The target is the divalent-cation tolerance protein CutA from Pseudomonadota.

Target sequence: MERAVFVYTTWPSAVEAEKAGRALVERRLAACVNILPGMVSVYRWKGKTERCEEAVMIVKTRASLVGEVEAAVKELHSYSVPAILVWPLQRVEKSYLRWLMSETAGKAAAGARKSGARKPAQNASARRGRRRA

Starting minibinder sequence: PHPYSAKGIKRMLRNAIEDAREAGDEEILRMLEDAEEAGLSYKALAKVVREAIKIVQRQHADGMDEEARTLFEMLKTLLKALEAQ

The predicted pose of the binder on its target:
């Protein structure tokens, strides 16, 4: 089974992260995203030390989709040079890994694909991603 | 964090417009759509966004539902980007 990765990304706010994360999941580039608000970045910019408040979004996906995730994050991002860091996962619990792979299988066209039954577009409203908060 | 791109600021404005629409806030929606169509400078747009934030706060002095909170947070995010210019 292909390896899973985290793609670590940072965003100006949780609301921007959520809009991007929703797009990644809907495009099946991520099985899910985790958004952590309240992050403080400290960095140098043009000779000055700067501080800003941001949100972290961790993208859970398969290694073969990293390039597409990077491209989508750049497309959706408001920063000129967004932080995008890939963390390979040493181990993922088997049932969780299977779920992650199933949610990203449509984008793994170079690898094994599920049967054509997964494309009943008429059943898109039955997707399992909708939940009460 | 990195400087905002012009494309990124444009996207943030569009996100705020959609959030106003989802919140049913016709006053904010009109303000933002007019600003987008007029092609305001970043300084002029920041003034519009500051006013929009004040209006949303007054509209929801008793508390914000989810759509109003989303709009409010998006407006604050946009203002931060504009003020960084």
């Amino acid at each position: 089974m292909e390896r899973a990765v985290f793609v670590y990304t940072t965003w100006p706010s949780a609301v921007e992260a959520e809009k991007a994360g929703r797009a990644l999941v809907e495009r099946r580039l991520a099985a899910c995203v985790n958004i952590l608000p309240g992050m403080v970045s400290v960095y140098r910019w043009k000779g000055k030390t700067e501080r800003c408040e941001e949100a972290v979004m961790i993208v859970k996906t398969r290694a073969s989709l990293v390039g597409e995730v990077e491209a989508a994050v750049k497309e959706l991002h408001s920063y000129s040079v967004p932080a995008i860091l890939v963390w390979p996962l040493q181990r993922v619990e088997k049932s969780y890994l299977r779920w992650l792979m199933s949610e990203t299988a449509g984008k793994a066209a170079a690898g094994a694909r599920k049967s054509g039954a997964r494309k009943p577009a008429q059943n898109a409203s039955a997707r399992r991603g909708r939940r009460r908060a | 964090p990195h400087p905002y791109s012009a494309k990124g600021i444009k996207r943030m404005l569009r996100n705020a417009i959609e959030d106003a629409r989802e919140a049913g806030d016709e006053e904010i929606l009109r303000m933002l759509e007019d600003a987008e169509e007029a092609g305001l400078s970043y300084k002029a747009l920041a003034k519009v966004v500051r006013e929009a934030i004040k209006i949303v706060q007054r509209q929801h002095a008793d508390g914000m539902d989810e759509e109003a909170r989303t709009l409010f947070e998006m407006l604050k995010t946009l203002l931060k980007a504009l003020e960084a210019q």

All structures and binding effects described here are predicted by computation, and none has been measured in the laboratory.

## Step 1: binder position 11

Isoleucine in place of Arg11 scores below the starting design. From the binder's first helix, arginine hydrogen-bonds to the backbone of target Glu75 and rests against target Leu76. Isoleucine only grazes this region, probably because it is shorter and has no side-chain donor. Binder Lys7 gains a hydrogen bond to the backbone of target Lys74, but binder Asn15 loses its bond to target Glu16. The starting design remains the current lead.

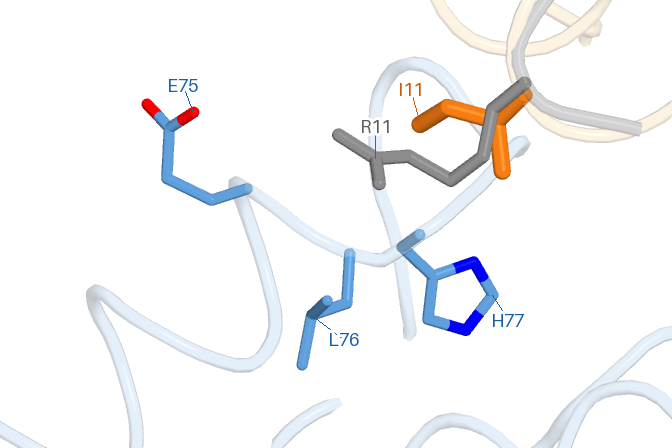
Isoleucine in place of binder Arg11 near target Glu75, Leu76 and His77, with the old side chain gray, the new one orange and target residues blue. Each close-up shows one of several predicted models, with close polar atoms joined by dashes; some don't hold up in repeat predictions, and the text doesn't count them.

## Step 2: binder position 66

Arginine in place of Glu66 is predicted to be harmless, with no gain either. The glutamate, in the fourth helix, has no lasting contact with the target. Arginine brings a positive charge close to target Arg22, yet any repulsion seems too weak to matter. Glu66 stays.

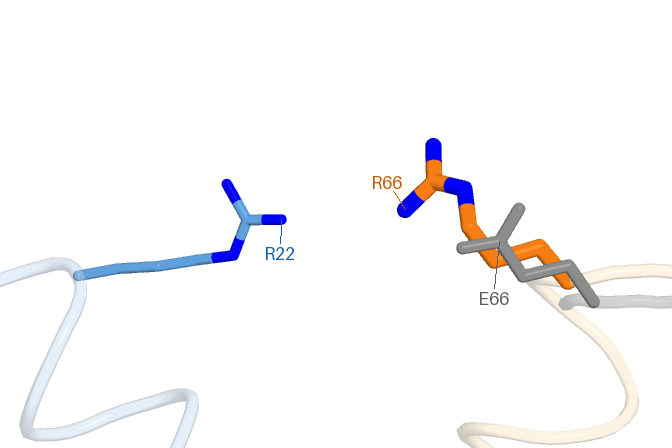
Arginine in place of binder Glu66, with target Arg22.

## Step 3: binder positions 2 and 5

Glutamine in place of His2, together with alanine in place of Ser5, comes out far behind in the prediction. Both sit in the binder's N-terminal loop. His2 brushes target Tyr79 and Val81, while Ser5 makes a backbone-to-backbone hydrogen bond with target Ser78 and lies against target Ser80. The model cannot place the variant reliably, and the loss cannot be assigned to either replacement alone. Neither is kept.

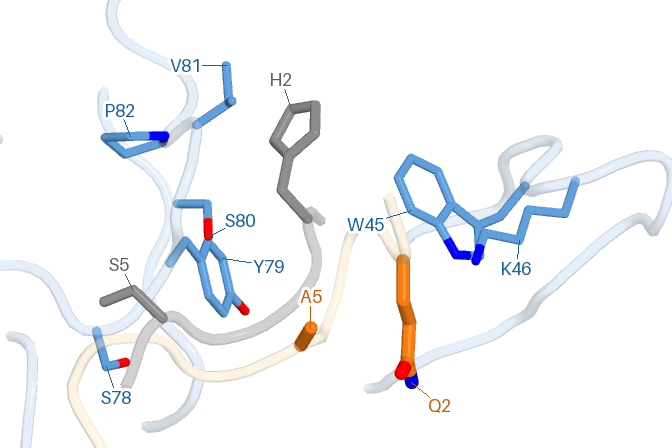
Glutamine and alanine in place of binder His2 and Ser5, overlaid on the earlier design's pose near target Trp45 and Ser78 to Pro82.

## Step 4: binder position 12

With leucine in place of Met12, the design is more likely to bind, by the model. This first-helix residue keeps its contact with target Ser78 and now also meets target Glu16. Leucine is branched and less flexible than methionine, so it may fill the space more snugly. Nearby, binder Met74 shifts from target Glu16 to Lys19, and binder Asn15 gives up its hydrogen bond to target Glu16. The Leu12 design becomes the current lead.

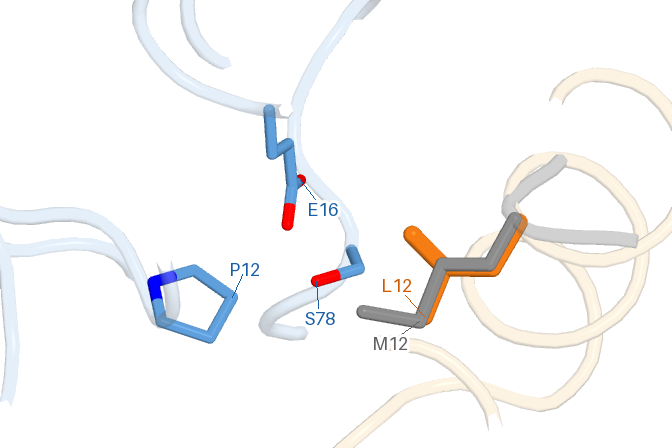
Leucine in place of binder Met12, with target Pro12, Glu16 and Ser78.

## Step 5: binder positions 2 and 5

Valine in place of His2 and histidine in place of Ser5 together score far below the current lead. In the lead, His2 rests on target Tyr79 and Ser5 holds the backbone of target Ser78. The variant has no dependable docked position, so its contacts cannot be read. Again the paired replacements cannot be told apart, and both are dropped.

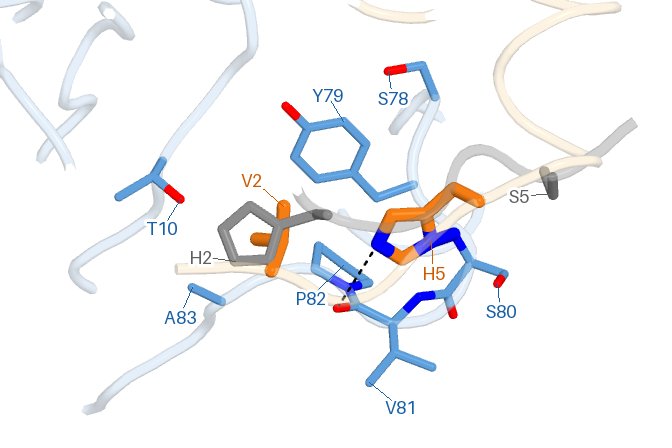
Valine and histidine in place of binder His2 and Ser5, with target Thr10 and Ser78 to Ala83.

## Step 6: binder position 5

Aspartate in place of Ser5 is predicted to be very harmful. This time position 5 changes alone, and that is enough to leave the binding arrangement uncertain. Serine's hydrogen bond to target Ser78 uses backbone atoms that aspartate also has, so the bond itself does not explain the loss. The side chain may help shape the loop or fit it against the target. Ser5 stays.

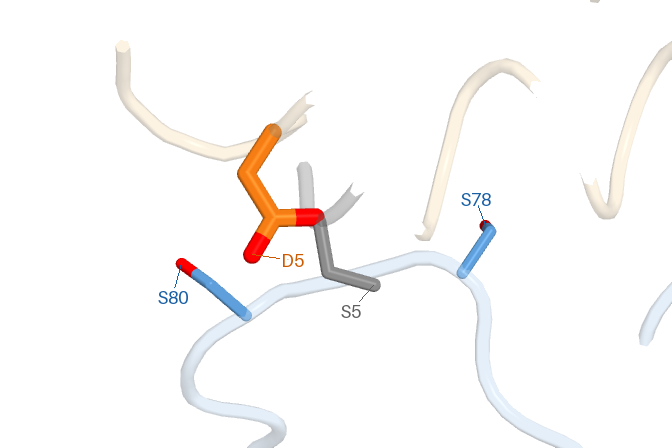
Aspartate in place of binder Ser5, with target Ser78 and Ser80.

## Step 7: binder position 2

Proline in place of His2 scores level with the current lead. It keeps the contact with target Tyr79 and adds one with target Val81. A small nonpolar ring apparently serves as well as histidine, suggesting that the imidazole is not essential here. With no predicted gain, His2 is retained.

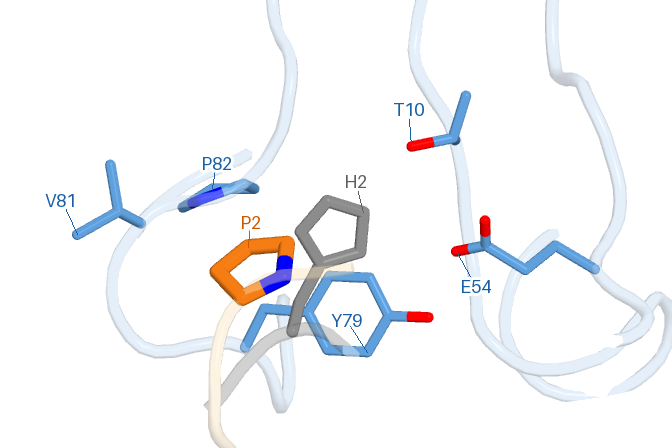
Proline in place of binder His2, with target Thr10, Glu54, Tyr79, Val81 and Pro82.

## Step 8: binder position 5

Glutamate in place of Ser5 makes the design much less likely to bind, by the model. Where serine pairs with the backbone of target Ser78, the variant yields no trustworthy placement. Glutamate carries its charge farther out than aspartate and fares similarly, which fits a need for serine's particular size and chemistry. The current lead is unchanged.

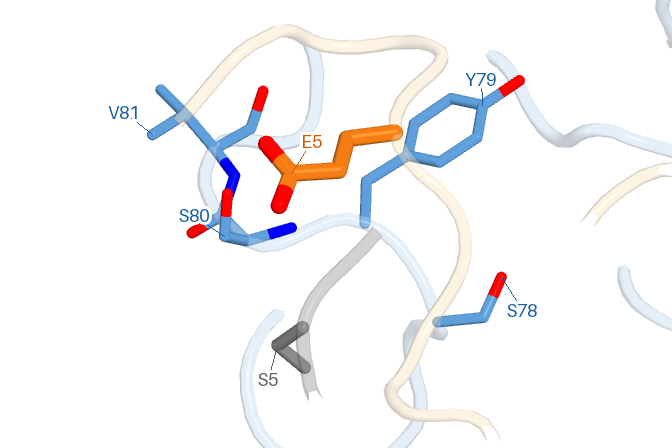
Glutamate in place of binder Ser5, overlaid on the earlier design's pose beside target Ser78 to Val81.

## Step 9: binder position 12

Phenylalanine in place of Leu12 falls far behind in the prediction. Leucine nestles against target Glu16 and Ser78, whereas the phenylalanine variant cannot be docked with any certainty. Since methionine and leucine both fit, the likely difficulty is a broad, rigid ring in a space suited to an aliphatic chain. Leu12 stays.

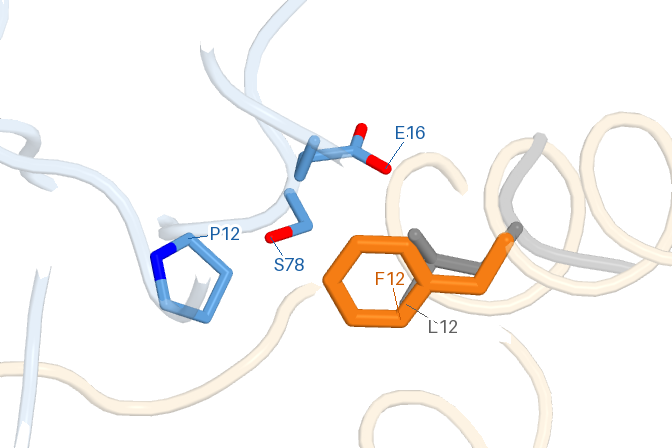
Phenylalanine in place of binder Leu12, with target Pro12, Glu16 and Ser78.

## Step 10: binder position 80

Isoleucine in place of Lys80 is predicted to be harmful. Lysine extends from the fourth helix to hydrogen-bond with the backbones of target Pro12 and Glu53, an arrangement that suits an amino group on a long, flexible chain. Isoleucine has neither the reach nor the donor and makes no persistent target contact, which probably accounts for the decline. Lys80 is kept.

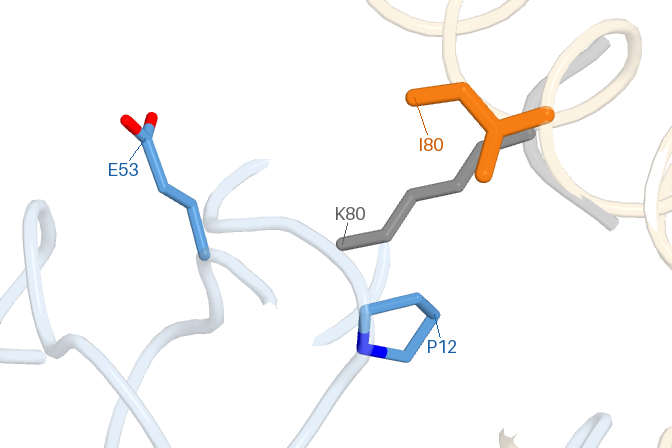
Isoleucine in place of binder Lys80, with target Pro12 and Glu53.

## Step 11: binder positions 15 and 80

Histidine in place of Asn15, combined with glutamate in place of Lys80, scores below the current lead. His15 keeps asparagine's contact with target Lys19 and adds a hydrogen bond to target Glu16. Glu80 loses lysine's bonds to the backbones of target Pro12 and Glu53.

The fourth helix also changes its contacts: binder Glu73 leaves target Val15, binder Thr77 no longer presses against target Ser13, and binder Met74 moves from target Lys19 to Glu16. Losing lysine is a plausible cause given step 10, but histidine's own effect is unknown. Neither replacement goes forward.

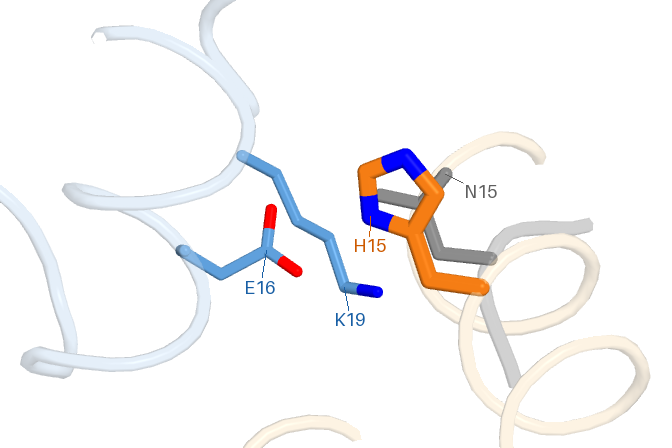
Histidine in place of binder Asn15, with target Glu16 and Lys19.

## Step 12: binder position 80

With arginine in place of Lys80, the design comes out behind in the prediction. Arginine preserves the positive charge and the hydrogen bond to the backbone of target Pro12, but misses that of Glu53. Binder Asn15 and Met74 regain their contacts with target Glu16 without making up the difference. Lysine's compact tip seems better able to bridge the target's backbone groups than a wide, flat guanidinium, and Lys80 remains.

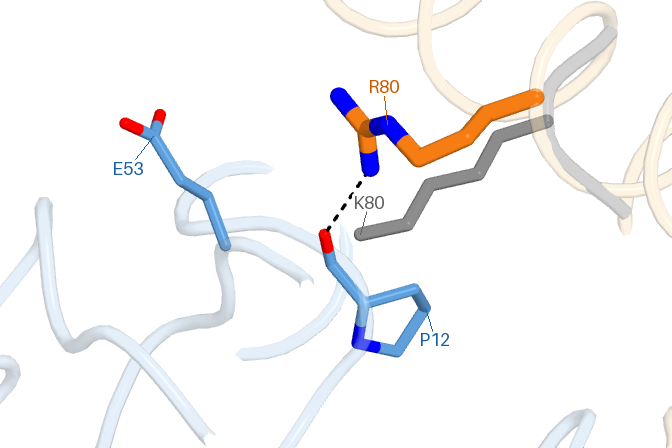
Arginine in place of binder Lys80, with target Pro12 and Glu53.

## Step 13: binder position 5

Leucine in place of Ser5 scores far below the current lead. The model no longer settles on how the binder sits, so serine's backbone pairing with target Ser78 cannot be confirmed in the variant. Leucine is uncharged, which suggests that charge alone does not explain the aspartate and glutamate results. It is discarded.

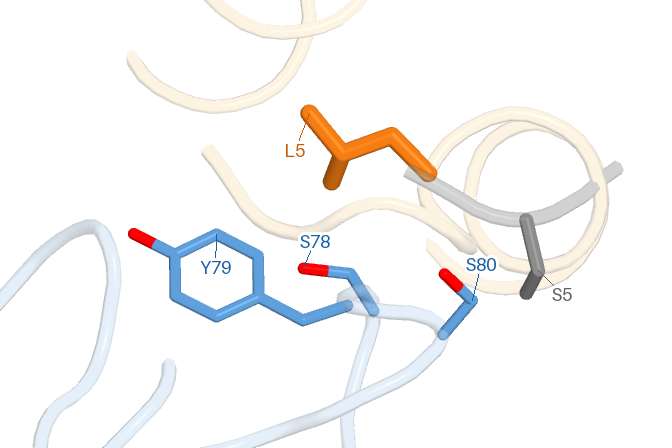
Leucine in place of binder Ser5, overlaid on the earlier design's pose beside target Ser78, Tyr79 and Ser80.

## Step 14: binder position 1

Lysine in place of Pro1 comes out about even in the prediction. Proline lies against target Tyr43, and lysine keeps that contact while also reaching Cys52 on a target strand. The end of the chain probably has enough freedom to accommodate either residue. The added contact brings no clear benefit, and Pro1 stays.

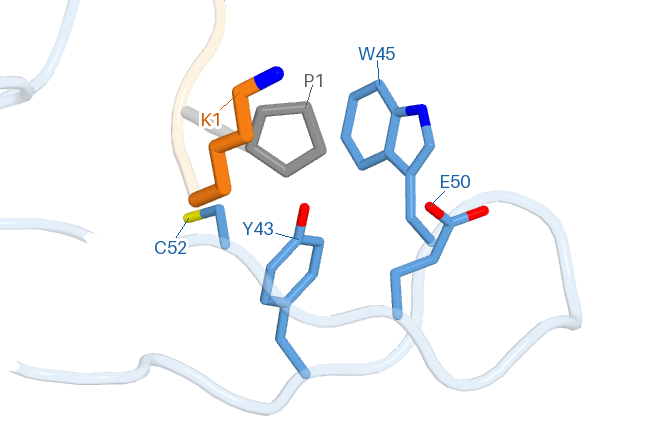
Lysine in place of binder Pro1, with target Tyr43, Trp45, Glu50 and Cys52.

## Step 15: binder positions 2 and 80

Tryptophan in place of His2, along with valine in place of Lys80, leaves the design less likely to bind, by the model. Tryptophan rests on target Tyr79 as histidine does. Valine, like isoleucine earlier, cannot supply the hydrogen bonds to the backbones of target Pro12 and Glu53. That loss could explain the result, although tryptophan is not tested alone. Both replacements are set aside.

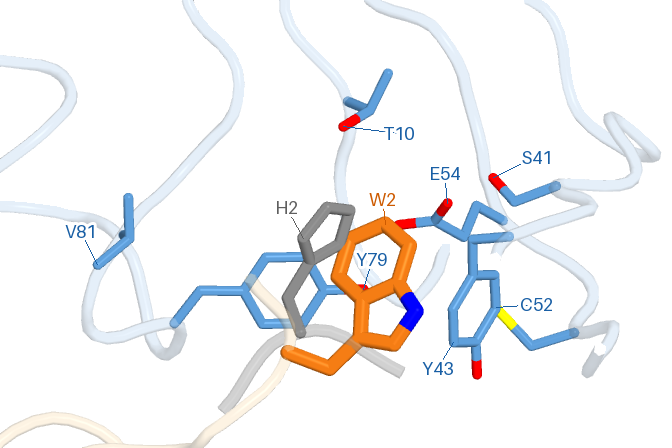
Tryptophan in place of binder His2, with target residues including Tyr43, Glu54, Tyr79 and Val81.

## Step 16: binder position 5

Glycine in place of Ser5 is predicted to be strongly harmful. Even without a side chain to cause crowding, the variant has no reliable placement, so excess bulk cannot be the whole explanation at this position. One inference that fits every replacement tried is that serine's small hydroxyl-bearing side chain steadies the loop for backbone pairing with target Ser78. The contacts do not establish this. Ser5 is retained.

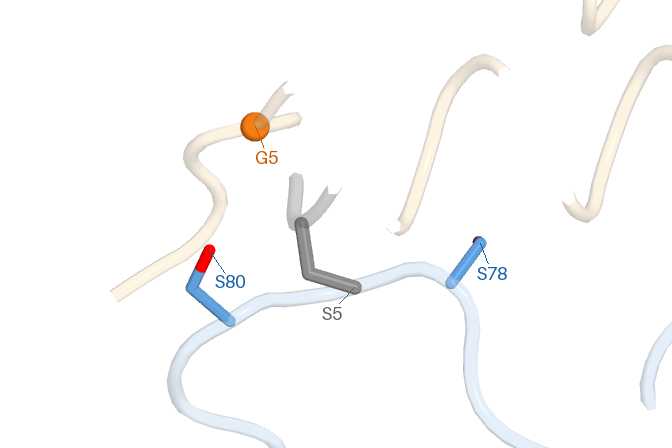
Glycine in place of binder Ser5, with target Ser78 and Ser80.

## Step 17: binder position 15

Tyrosine in place of Asn15 scores far above the current lead. Both residues lie against target Lys19, but an aromatic ring offers a broader surface for lysine's long hydrocarbon chain and can interact favorably with its charge. Binder Glu18 also gains a salt bridge to the same lysine. Better coverage and the added charge pairing may together explain the large gain. The design with Leu12 and Tyr15 becomes the current lead.

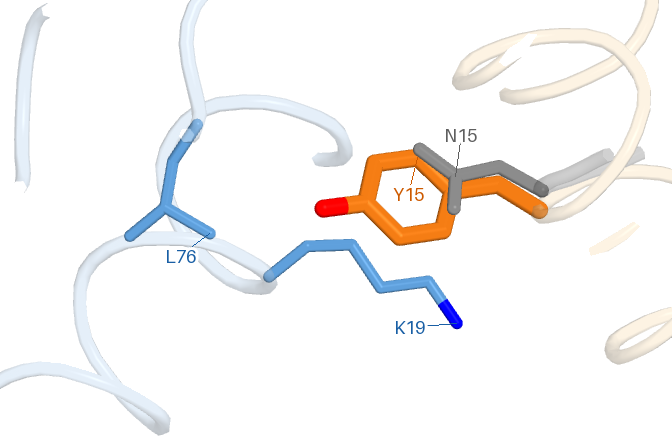
Tyrosine in place of binder Asn15, with target Lys19 and Leu76.

## Step 18: binder position 11

Glutamine in place of Arg11 is predicted to be harmless, though no improvement. Arginine's bond to the backbone of target Glu75 and its packing against Leu76 give way to a hydrogen bond with the Leu76 backbone. Binder Lys7 now bonds to the backbone of target Glu75. Set beside the isoleucine result on an earlier lead, this suggests that a flexible hydrogen-bond donor matters more here than positive charge. Arg11 stays.

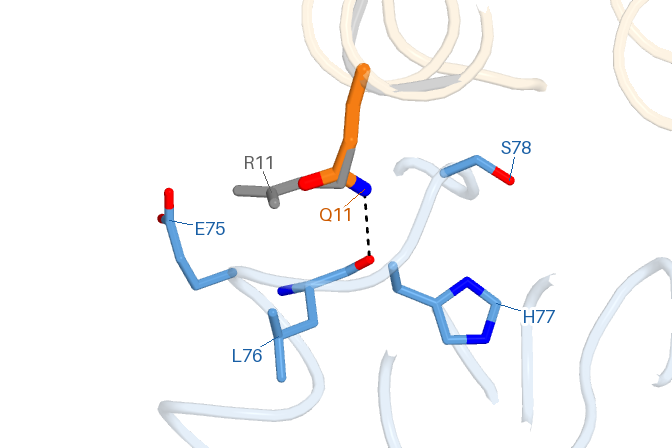
Glutamine in place of binder Arg11, with target Glu75, Leu76, His77 and Ser78.

## Step 19: binder positions 3 and 71

Histidine in place of Pro3, together with alanine in place of Leu71, comes out ahead in the prediction. His3 preserves the loop's hydrogen bonding with target Ser80 and lies against target Trp45, a contact that Pro3 makes in the starting design but lacks in the current lead. Position 71, in the fourth helix, has no stable target contact with either side chain. Ring-to-ring contact with Trp45 may help, but so might a change within the binder, and neither replacement can take sole credit. Both are carried forward.

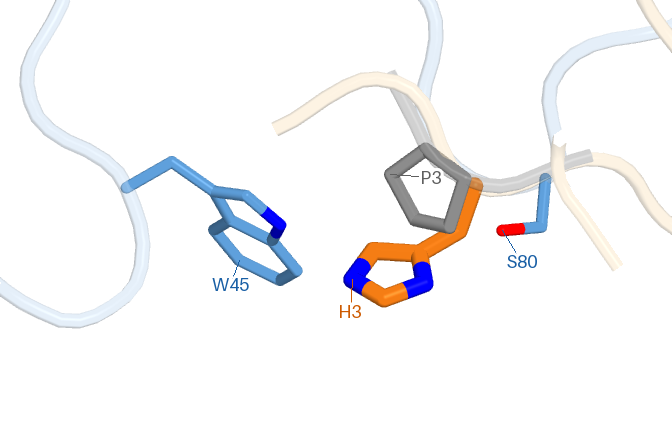
Histidine in place of binder Pro3, with target Trp45 and Ser80.

## What the predictions favor

The best design overall carries His3, Leu12, Tyr15 and Ala71. It scores far above the starting design, and its interface is predicted with confidence.

Final minibinder sequence: PHHYSAKGIKRLLRYAIEDAREAGDEEILRMLEDAEEAGLSYKALAKVVREAIKIVQRQHADGMDEEARTAFEMLKTLLKALEAQ

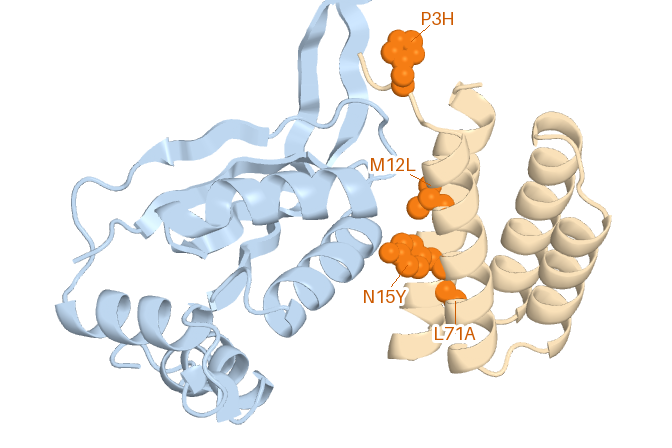
The whole final complex, with the target pale blue, the binder pale orange and side chains that differ from the start as orange spheres.

The predictions favor an N-terminal binder loop that follows target Ser78 to Ser80, with backbone hydrogen bonds from positions 3 and 5 and with binder Tyr4 against target Pro12, Ser78 and Tyr79. Position 5 is best left as serine, since every variant that replaces it is predicted to be far worse. Positions 1 and 2 are more forgiving, and histidine at 3 is supported only in combination with Ala71.

In the first helix, the model prefers a flexible donor such as arginine or glutamine at 11, facing the backbone of target Glu75 and Leu76. It favors leucine at 12 and tyrosine at 15, the latter against target Lys19, which also forms a salt bridge with binder Asp19.

In the fourth helix, binder Glu73, Met74 and Thr77 meet target Ser13, Val15 and Lys19, although their roles are untested. Position 80 favors lysine, bridging the backbones of target Pro12 and Glu53. The choices to avoid, by these predictions, are isoleucine at 11, phenylalanine at 12, and giving up Ser5 or Lys80, even when the substitute looks chemically similar.